A binder to this site on the glutaredoxin from Muldoonvirus faces mixed chemistry. Helices display aromatic, greasy and charged side chains side by side, next to an acidic loop at the end of the chain. Covering any polar group costs it water, which the binder must somehow repay.

Target sequence: MIKVYGLPKRVENCYACKRTRQVLDALGVEYKYHEIYEMAGVISWKPGMRAVMQEARAVHGHSSVPLVYSGDTYVGGLRKLLEHLESLGYDTDI

Starting antibody Fv: VH: QVQLVQSGAEVKKPGASVKVSCKASGYTGRFAFISWVRQAPGQGLEWMGWIDLGDGTTNYAQKLQGRVTMTTDTSTSTAYMELRSLRSDDTAVYYCARSADPVKLSKILWGRGTLVTVSS VL: DIQMTQSPSSVSASVGDRVTITCRASQGIDDDLAWYQQKPGKAPKLLIYAASRLRSGVPSRFSGSGSGTDFTLTISSLQPEDFATYYCQQYNDFKPTFGGGTKVEIK

Folding the sequences together gives this model.
């Protein structure tokens, strides 16, 4: 199960987050998308999401979105996801 | 086999616009990004922008923001690059390049280039 | 934007020589660096991606190394067909930029 942590889907300035969902959808890969913030007038952390991002930074040096895991295994961002999927036999090059 | 076929050479006057096409013939995949790169005579390569052929998302070089428009026709697998308000220093060979993703270059394909000459 | 500084701008060499070309990024780009070869009148040809991975069909005399900000393309034994201009390109962000190029000329 792929887990993707990213900005709320309404935020147009996270192209990498959108592209990650597009790739997973197009390849038929099952995933869950976790929005890290709530956008209710102000930006605030969704419950538990600050801890997820803090752990990724502390353990993997990963402080950006998207943040991708395969099960409990750290994968990385978009480029690392594409490499991961290719190693599993998916055609990420057409 | 995928090939990129670009439109023919153009001669333009300063102040005009040019629209170069790039058709991805033989394309059967679900992912395609067309990058546009130009090269002035005797000069290096300059990235201009890219377009996602799937949803029309664009990203332009800051230097060209406001003068460039990249579009797509998904029914023909064709990308277009329009550069407006042409100046003599826009004289260049304009290349298109296709990749499955902007951060994945291993199978990138390049068009042959389109010479655009801007002279008074 | 991320600036790529490439050196030298040209090198004069003989067949059989070892040629080293460098590229420096204005900020860290991990290993998101590509090397291209371009001959007059032709489109660029990708040689190396991810700093050190050879594209299929590229001769093993080409090698790339580096990460972060400093990168090197090495041609271990220059062949007649290697006289060309070489460009680095970063693709760490979604606005990829090129180095200024290095022309490799026959001595």
């Amino acid at each position: 199960m792929i887990k993707v942590y990213g900005l709320p889907k309404r935020v147009e300035n996270c192209y990498a987050c959108k592209r990650t969902r597009q790739v997973l959808d197009a390849l038929g890969v099952e995933y869950k998308y976790h929005e890290i913030y709530e956008m209710a007038g102000v930006i605030s952390w969704k419950p538990g999401m600050r801890a997820v991002m803090q752990e990724a930074r502390a353990v993997h040096g990963h402080s950006s979105v998207p943040l991708v895991y395969s099960g409990d295994t750290y994968v990385g961002g978009l480029r690392k996801l594409l490499e991961h999927l290719e190693s599993l036999g998916y055609d990420t090059d057409i | 086999q995928v090939q990129l076929v670009q439109s023919g050479a153009e001669v333009k006057k300063p102040g005009a616009s040019v629209k170069v096409s790039c058709k991805a013939s033989g394309y059967t995949g679900r992912f395609a990004f067309i990058s546009w790169v130009r090269q002035a005579p005797g000069q290096g390569l300059e990235w201009m922008g890219w377009i996602d052929l799937g949803d029309g998302t664009t990203n332009y070089a800051q230097k060209l923001q406001g003068r460039v428009t990249m579009t797509t026709d998904t029914s023909t697998s064709t990308a277009y690059m329009e550069l407006r308000s042409l100046r003599s220093d826009d004289t260049a060979v304009y290349y298109c390049a296709r990749s499955a993703d902007p951060v994945k270059l291993s199978k990138i394909l390049w068009g042959r280039g389109t010479l655009v000459t801007v002279s008074s | 934007d991320i600036q790529m500084t490439q050196s030298p701008s040209s090198v004069s060499a003989s067949v059989g020589d070892r040629v080293t070309i460098t590229c420096r990024a204005s900020q860290g780009i991990d290993d998101d660096l590509a090397w291209y070869q371009q001959k007059p009148g032709k489109a660029p040809k990708l040689l190396i991606y991810a700093a050190s991975r050879l594209r299929s069909g590229v001769p093993s005399r080409f090698s790339g190394s580096g990460s972060g900000t400093d990168f090197t393309l090495t041609i271990s034994s220059l062949q007649p067909e290697d006289f060309a201009t070489y460009y680095c390109q970063q693709y760490n962000d979604f606005k990829p930029t090129f180095g200024g190029g290095t022309k490799v000329e026959i001595k």

Every structure and binding outcome here comes from prediction, and none from measurement. Binder residues are marked HC (heavy chain) or LC (light chain), and unmarked residues belong to the target. Numbering runs sequentially along each chain.

## Trial 1

Problem: What does HC D101Q, in CDR-H3, do to the starting design?

Solution: It is predicted to boost binding. The aspartate formed a salt bridge with R19. Glutamine keeps the contact with L82 and hydrogen-bonds to the T92 backbone, while HC D52 takes over the salt bridge. A longer, neutral amide probably suits this partly greasy spot, and it can donate hydrogen bonds as well as accept them. This becomes the working design.

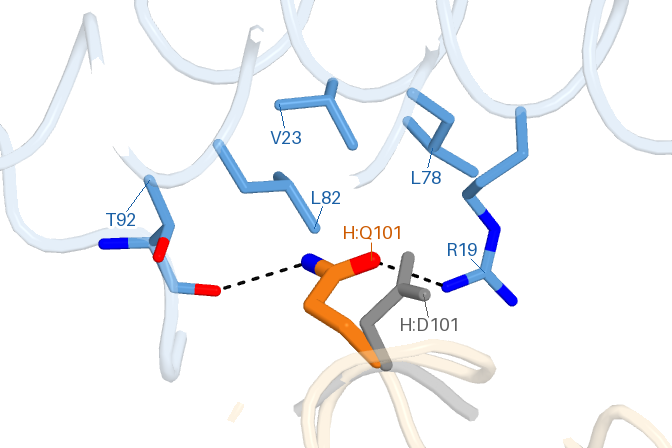
HC D101Q near R19, L82 and T92, with the old side chain in gray, the new one in orange and target residues in blue. Here and below, any dashes link polar atoms that lie close in one sampled model; some don't hold up in repeat predictions, and the text doesn't count them.

## Trial 2

Problem: How do HC F31H and HC F33V, both in CDR-H1, fare together?

Solution: The pair gives a predicted gain. HC F31 lay across R19, Q22, V23, A26 and I94. Histidine covers only R19 and I94 but hydrogen-bonds to R19, and neighbouring HC R30 gains a salt bridge with D93. HC position 33 only grazes Y15 before and after. Polar pairing may outweigh the lost packing, though the two effects cannot be separated. Both substitutions are kept.

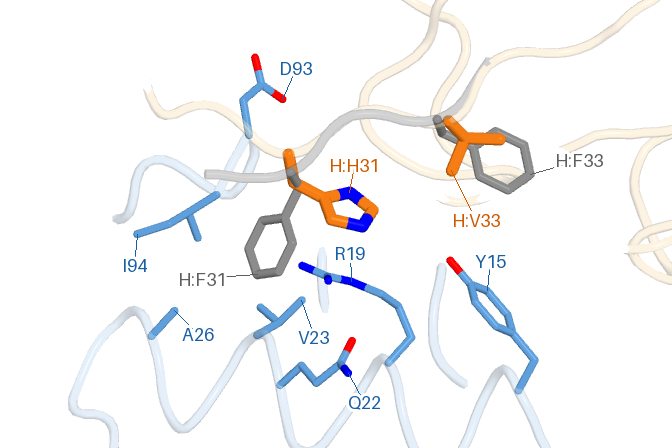
HC F31H and HC F33V, with Y15, R19, D93 and I94.

## Trial 3

Problem: What follows from combining HC D52G, HC Q101D and HC K107R?

Solution: A large loss is predicted. Glycine gives up the hydrogen bond and packing that HC D52 made with Y15. HC D101 regains its salt bridge with R19 but loses the T92 backbone, undoing trial 1. HC R107 pairs with D91 in place of D93. The first two changes are the likelier causes, and the working design stands.

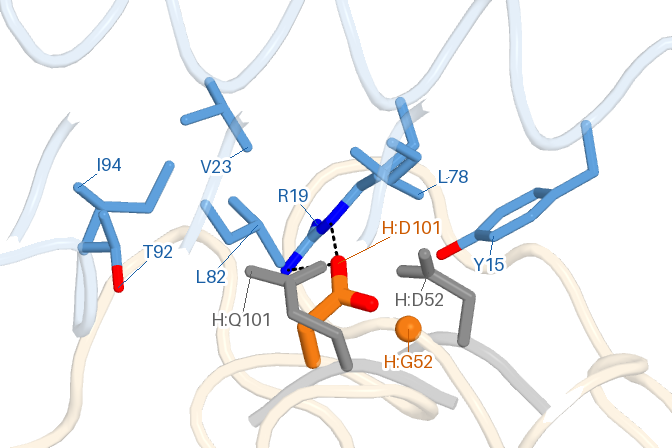
HC Q101D and HC D52G, with Y15, R19, L82 and T92.

## Trial 4

Problem: What happens when HC D52Y and LC D31W bring in two aromatic rings?

Solution: They are expected to hurt badly, and no reliable bound structure emerges. HC D52 had hydrogen-bonded to Y15, and LC D31 had formed a salt bridge with R79. Bulky rings could crowd these spots while removing their polar partners, but new contacts cannot be read. Neither is kept.

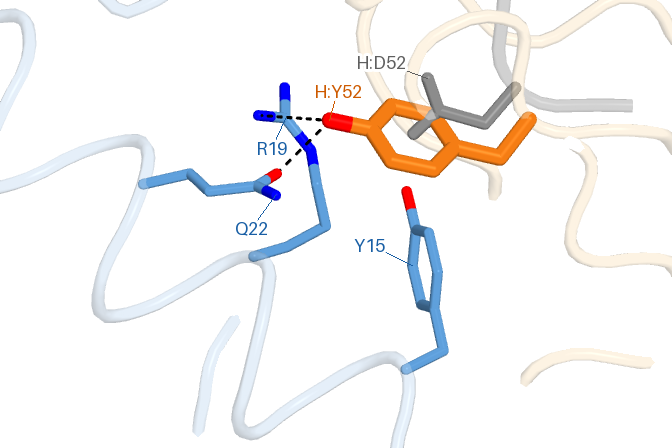
HC D52Y, with Y15, R19 and Q22.

## Trial 5

Problem: What comes of HC K107R alongside LC D32T, LC N92I and LC P96Y?

Solution: The set is predicted to be helpful. The lysine paired with D93, whereas arginine bridges to D91 and still rests against D93, a plausible fit for its broad charged tip. LC T32 keeps touching R79 without the former salt bridge. LC positions 92 and 96 have no lasting target contact before or after. No single substitution can take the credit, and all four enter the working design.

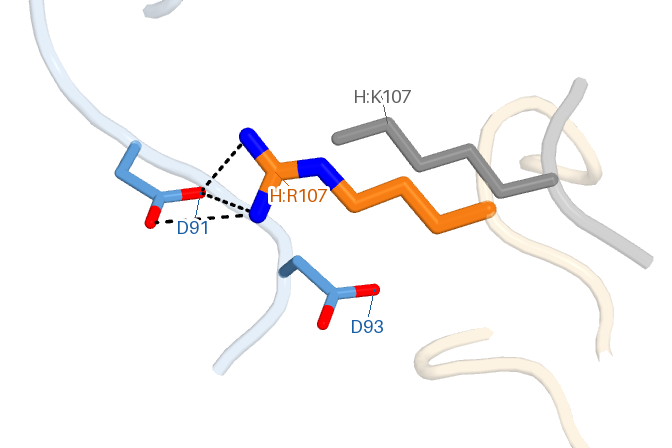
HC K107R, with D91 and D93.

## Trial 6

Problem: What is the effect of HC R30K with HC V103P?

Solution: Together they are predicted to diminish binding sharply. HC R30 had engaged D91, D93 and the D93 backbone, and HC V103 had packed against L78 and R79. Neither replacement holds a contact. Lysine keeps the charge but offers fewer hydrogen bonds, and proline may distort CDR-H3. Both are discarded.

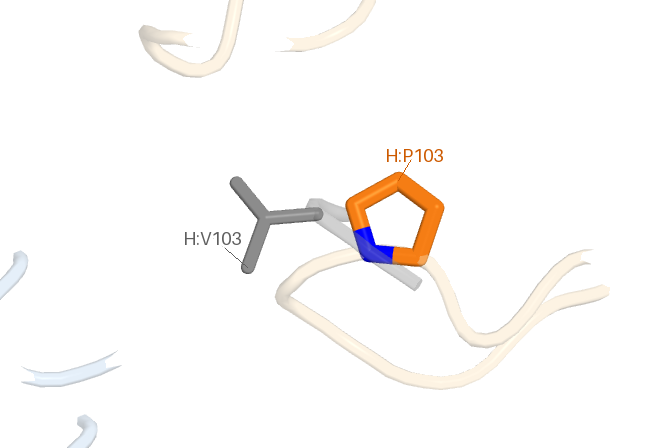
HC V103P, with the old binder laid onto the new pose and no target residue close enough to draw.

## Trial 7

Problem: How does the design respond to HC T57V and LC R53K?

Solution: The pair is predicted to be harmless, with no clear benefit. Valine has much the same shape as threonine and packs against Y15 likewise, so the hydroxyl appears dispensable. LC position 53 stays out of steady contact. The working design is unchanged.

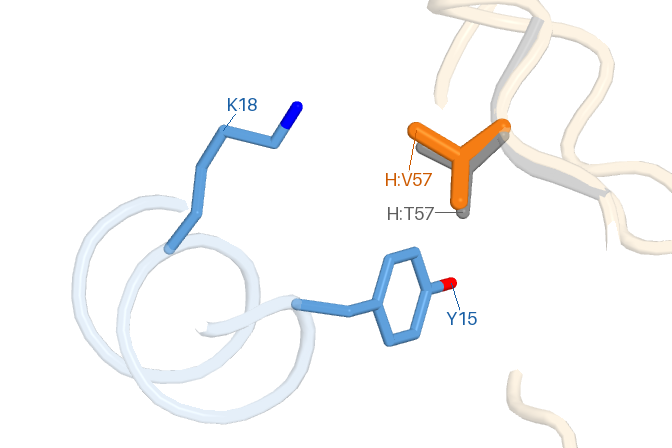
HC T57V, with Y15 and K18.

## Trial 8

Problem: What do HC D55R, HC K104R, HC R107D and LC F94Y do as a group?

Solution: They bring a large predicted loss, with no trustworthy pose. HC D55 had paired with K18 and HC R107 with D91, so both charge reversals probably create repulsion. The milder changes affect HC K104, which bridged to E86, and LC F94, which packed against Y15, A16 and L78. Their share is unknown, and the set is dropped.

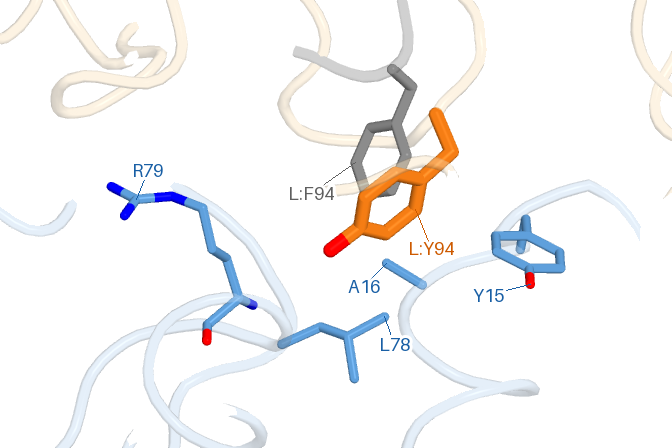
LC F94Y, with Y15, A16, L78 and R79.

## Trial 9

Problem: Where do HC A32S, HC K104W and LC R53K leave the design?

Solution: They are expected to help. HC K104 touched L82 and made a salt bridge with E86. Tryptophan gives up the charge but spreads over L82, E83, E86 and T92, and hydrogen-bonds to T92. HC S32 makes no steady contact and LC K53 only brushes E83, so the broad ring is the likeliest contributor, though it is not tested alone. All three are carried forward.

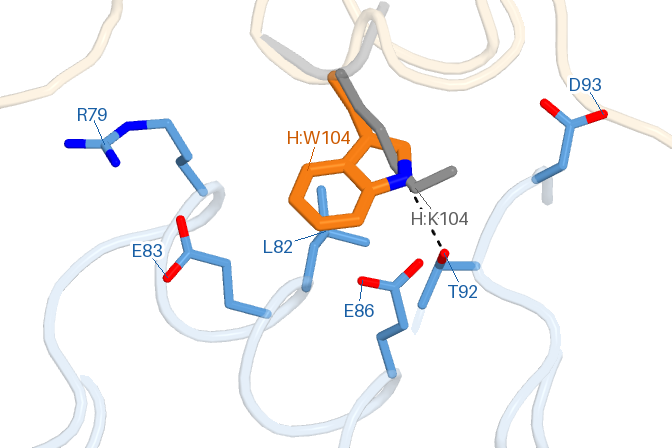
HC K104W, with L82, E83, E86 and T92.

## Trial 10

Problem: What results from HC D52V, HC R98K, HC Q101V and LC K53N?

Solution: The combination is predicted to be very harmful. HC V52 loses the hydrogen bond to Y15. HC V101 packs against R19, L78 and L82 but cannot reproduce glutamine's hydrogen bonds to R19 and the I94 backbone. HC K98 still pairs with D93, and LC N53 still skims E83. HC R30 also lets go of the acidic loop. Added grease seems a poor exchange for these polar bonds, and nothing is kept.

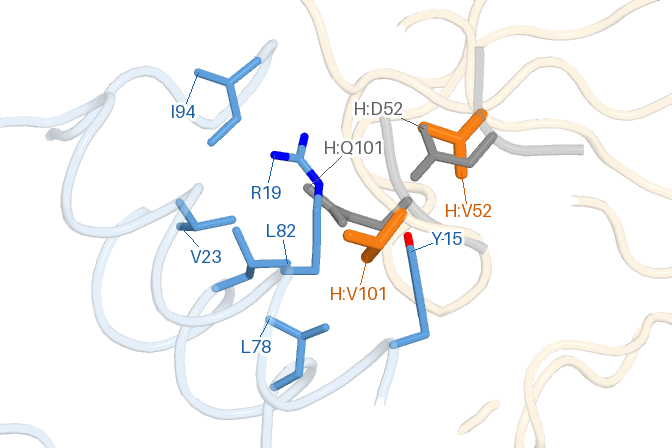
HC Q101V and HC D52V, with Y15, R19, L78, L82 and I94.

## Trial 11

Problem: How do HC H31F, HC P102A and LC D31A play out?

Solution: They are expected to hurt considerably. Phenylalanine recovers its broad packing but loses histidine's hydrogen bond to R19, and HC R30 parts from D91 and D93, echoing trial 2 in reverse. The alanines also remove the contact of HC P102 with Y15 and the salt bridge of LC D31 with R79. The blame may be shared, and the working design stays.

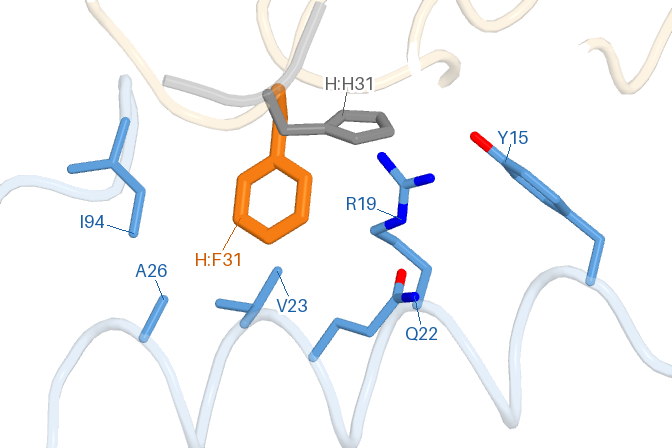
HC H31F, with R19, Q22, V23, A26 and I94.

## Trial 12

Problem: What is the outcome of HC W50F, HC D55L, HC T57E and HC A100V?

Solution: The predicted loss is large. HC F50 still packs against Y15. HC L55 trades the K18 salt bridge for packing from Y15 to Q22, while HC E57 picks up that bridge. HC V100 keeps D93, loses I94 and gains a backbone hydrogen bond to R19. These local exchanges hardly explain the result, but HC R30 again loses D91 and D93, perhaps because the pose shifts. The set is rejected.

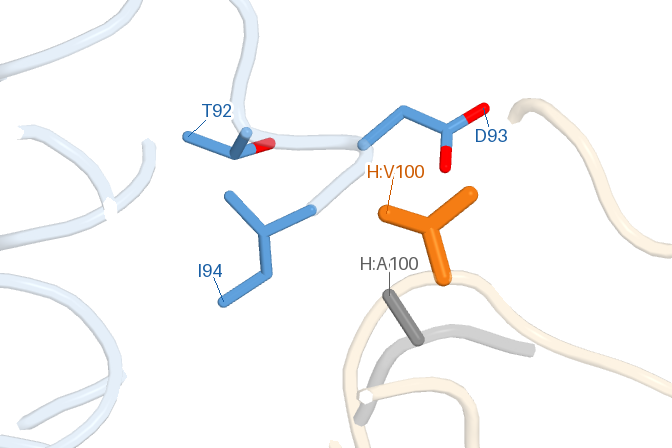
HC A100V, with T92, D93 and I94.

## Trial 13

Problem: What changes with HC R30M, HC V33Y and LC F94N?

Solution: They are predicted to diminish binding greatly. Uncharged methionine forfeits both of arginine's salt bridges and only grazes D93. LC N94 abandons the patch formed by Y15, A16 and L78. HC Y33 adds a hydrogen bond and packing with Y15, apparently too little to compensate. None is retained.

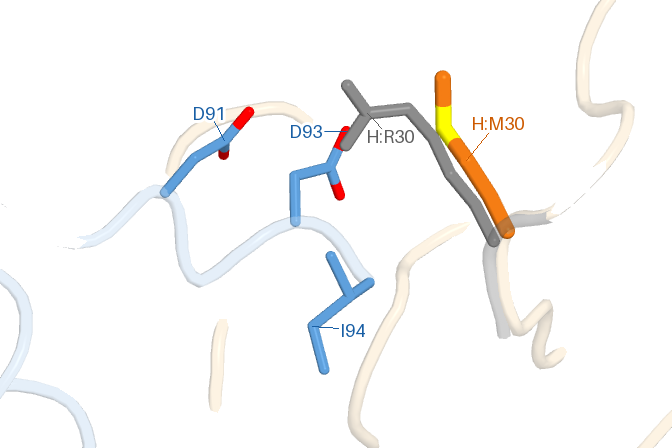
HC R30M, with D91, D93 and I94.

## Trial 14

Problem: What about HC W50F, HC R98T, HC Q101G and HC W104Q?

Solution: This set is predicted to be very harmful, and the complex cannot be modelled with confidence. The original residues packed against Y15, paired with D93, hydrogen-bonded to R19 and covered L82, respectively. Shrinking all four probably strips away too much support. The working design stands.

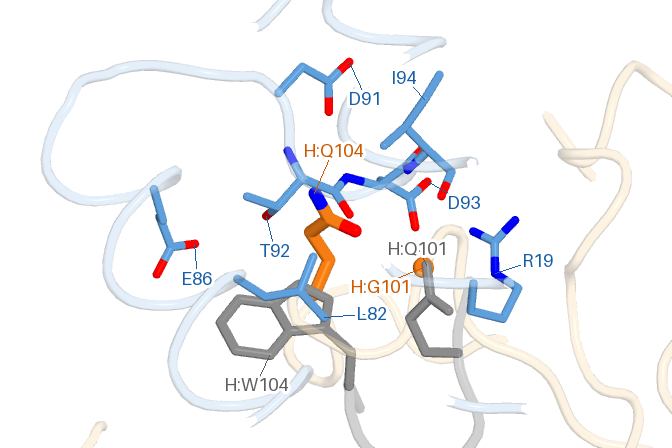
HC W104Q and HC Q101G, laid onto the earlier design's pose, with R19, L82, E86 and T92.

## Trial 15

Problem: What do HC A100N and LC D30S do together?

Solution: They give a large predicted loss. Alanine sat against D93 and I94. Asparagine hydrogen-bonds to D93 and the I94 backbone, but HC Q101 loses its own bond to that backbone and HC R30 loses D91, so the new amide may compete with its neighbours. LC S30 also gives up the salt bridge with R79. Neither is kept.

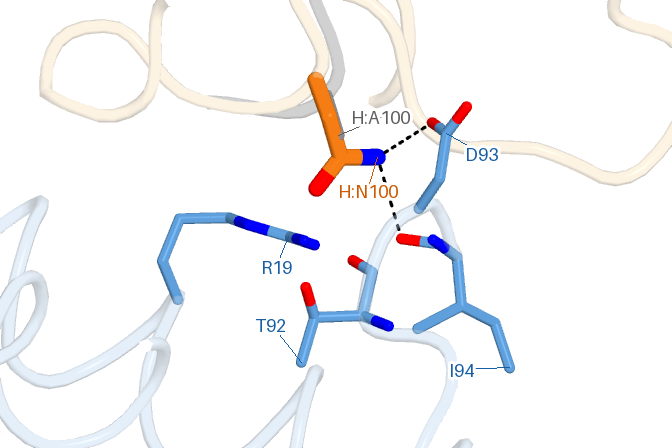
HC A100N, with R19, T92, D93 and I94.

## What this target wants

The best design is the one from trial 9, predicted to bind far better than the start. It carries HC F31H, A32S, F33V, D101Q, K104W and K107R, together with LC D32T, R53K, N92I and P96Y.

Final design: VH: QVQLVQSGAEVKKPGASVKVSCKASGYTGRHSVISWVRQAPGQGLEWMGWIDLGDGTTNYAQKLQGRVTMTTDTSTSTAYMELRSLRSDDTAVYYCARSAQPVWLSRILWGRGTLVTVSS VL: DIQMTQSPSSVSASVGDRVTITCRASQGIDDTLAWYQQKPGKAPKLLIYAASKLRSGVPSRFSGSGSGTDFTLTISSLQPEDFATYYCQQYIDFKYTFGGGTKVEIK

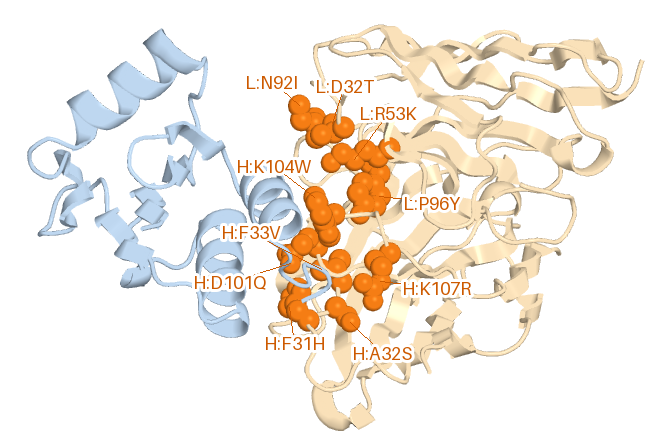
The final complex, with the target in pale blue, the binder in pale orange and side chains that differ from the start as orange spheres.

The predictions favor arginines facing the acidic loop at D91 and D93, supplied by HC R30, HC R98 and HC R107. Contacts from HC R30 fade in many of the large predicted losses. Beside R19 they favor neutral hydrogen-bonding side chains, HC H31 and HC Q101, with a small HC A100 next to the loop. Only the glutamine was tested alone, so the other preferences are inferred from groups.

The helices appear to need a broad ring, HC W104, over L82 and E86, and hydrophobic cover of Y15 and L78 from HC W50, HC P102, HC V103 and LC F94. HC D52 supplies a hydrogen bond to Y15, while acids meet K18 (HC D55) and R79 (LC D30 and LC D31). HC position 57 accepts threonine or valine.

The predictions argue against reversing these charges, replacing HC D52, stripping the hydrophobic cover, or adding contacts that loosen the hold of HC R30 on the acidic loop.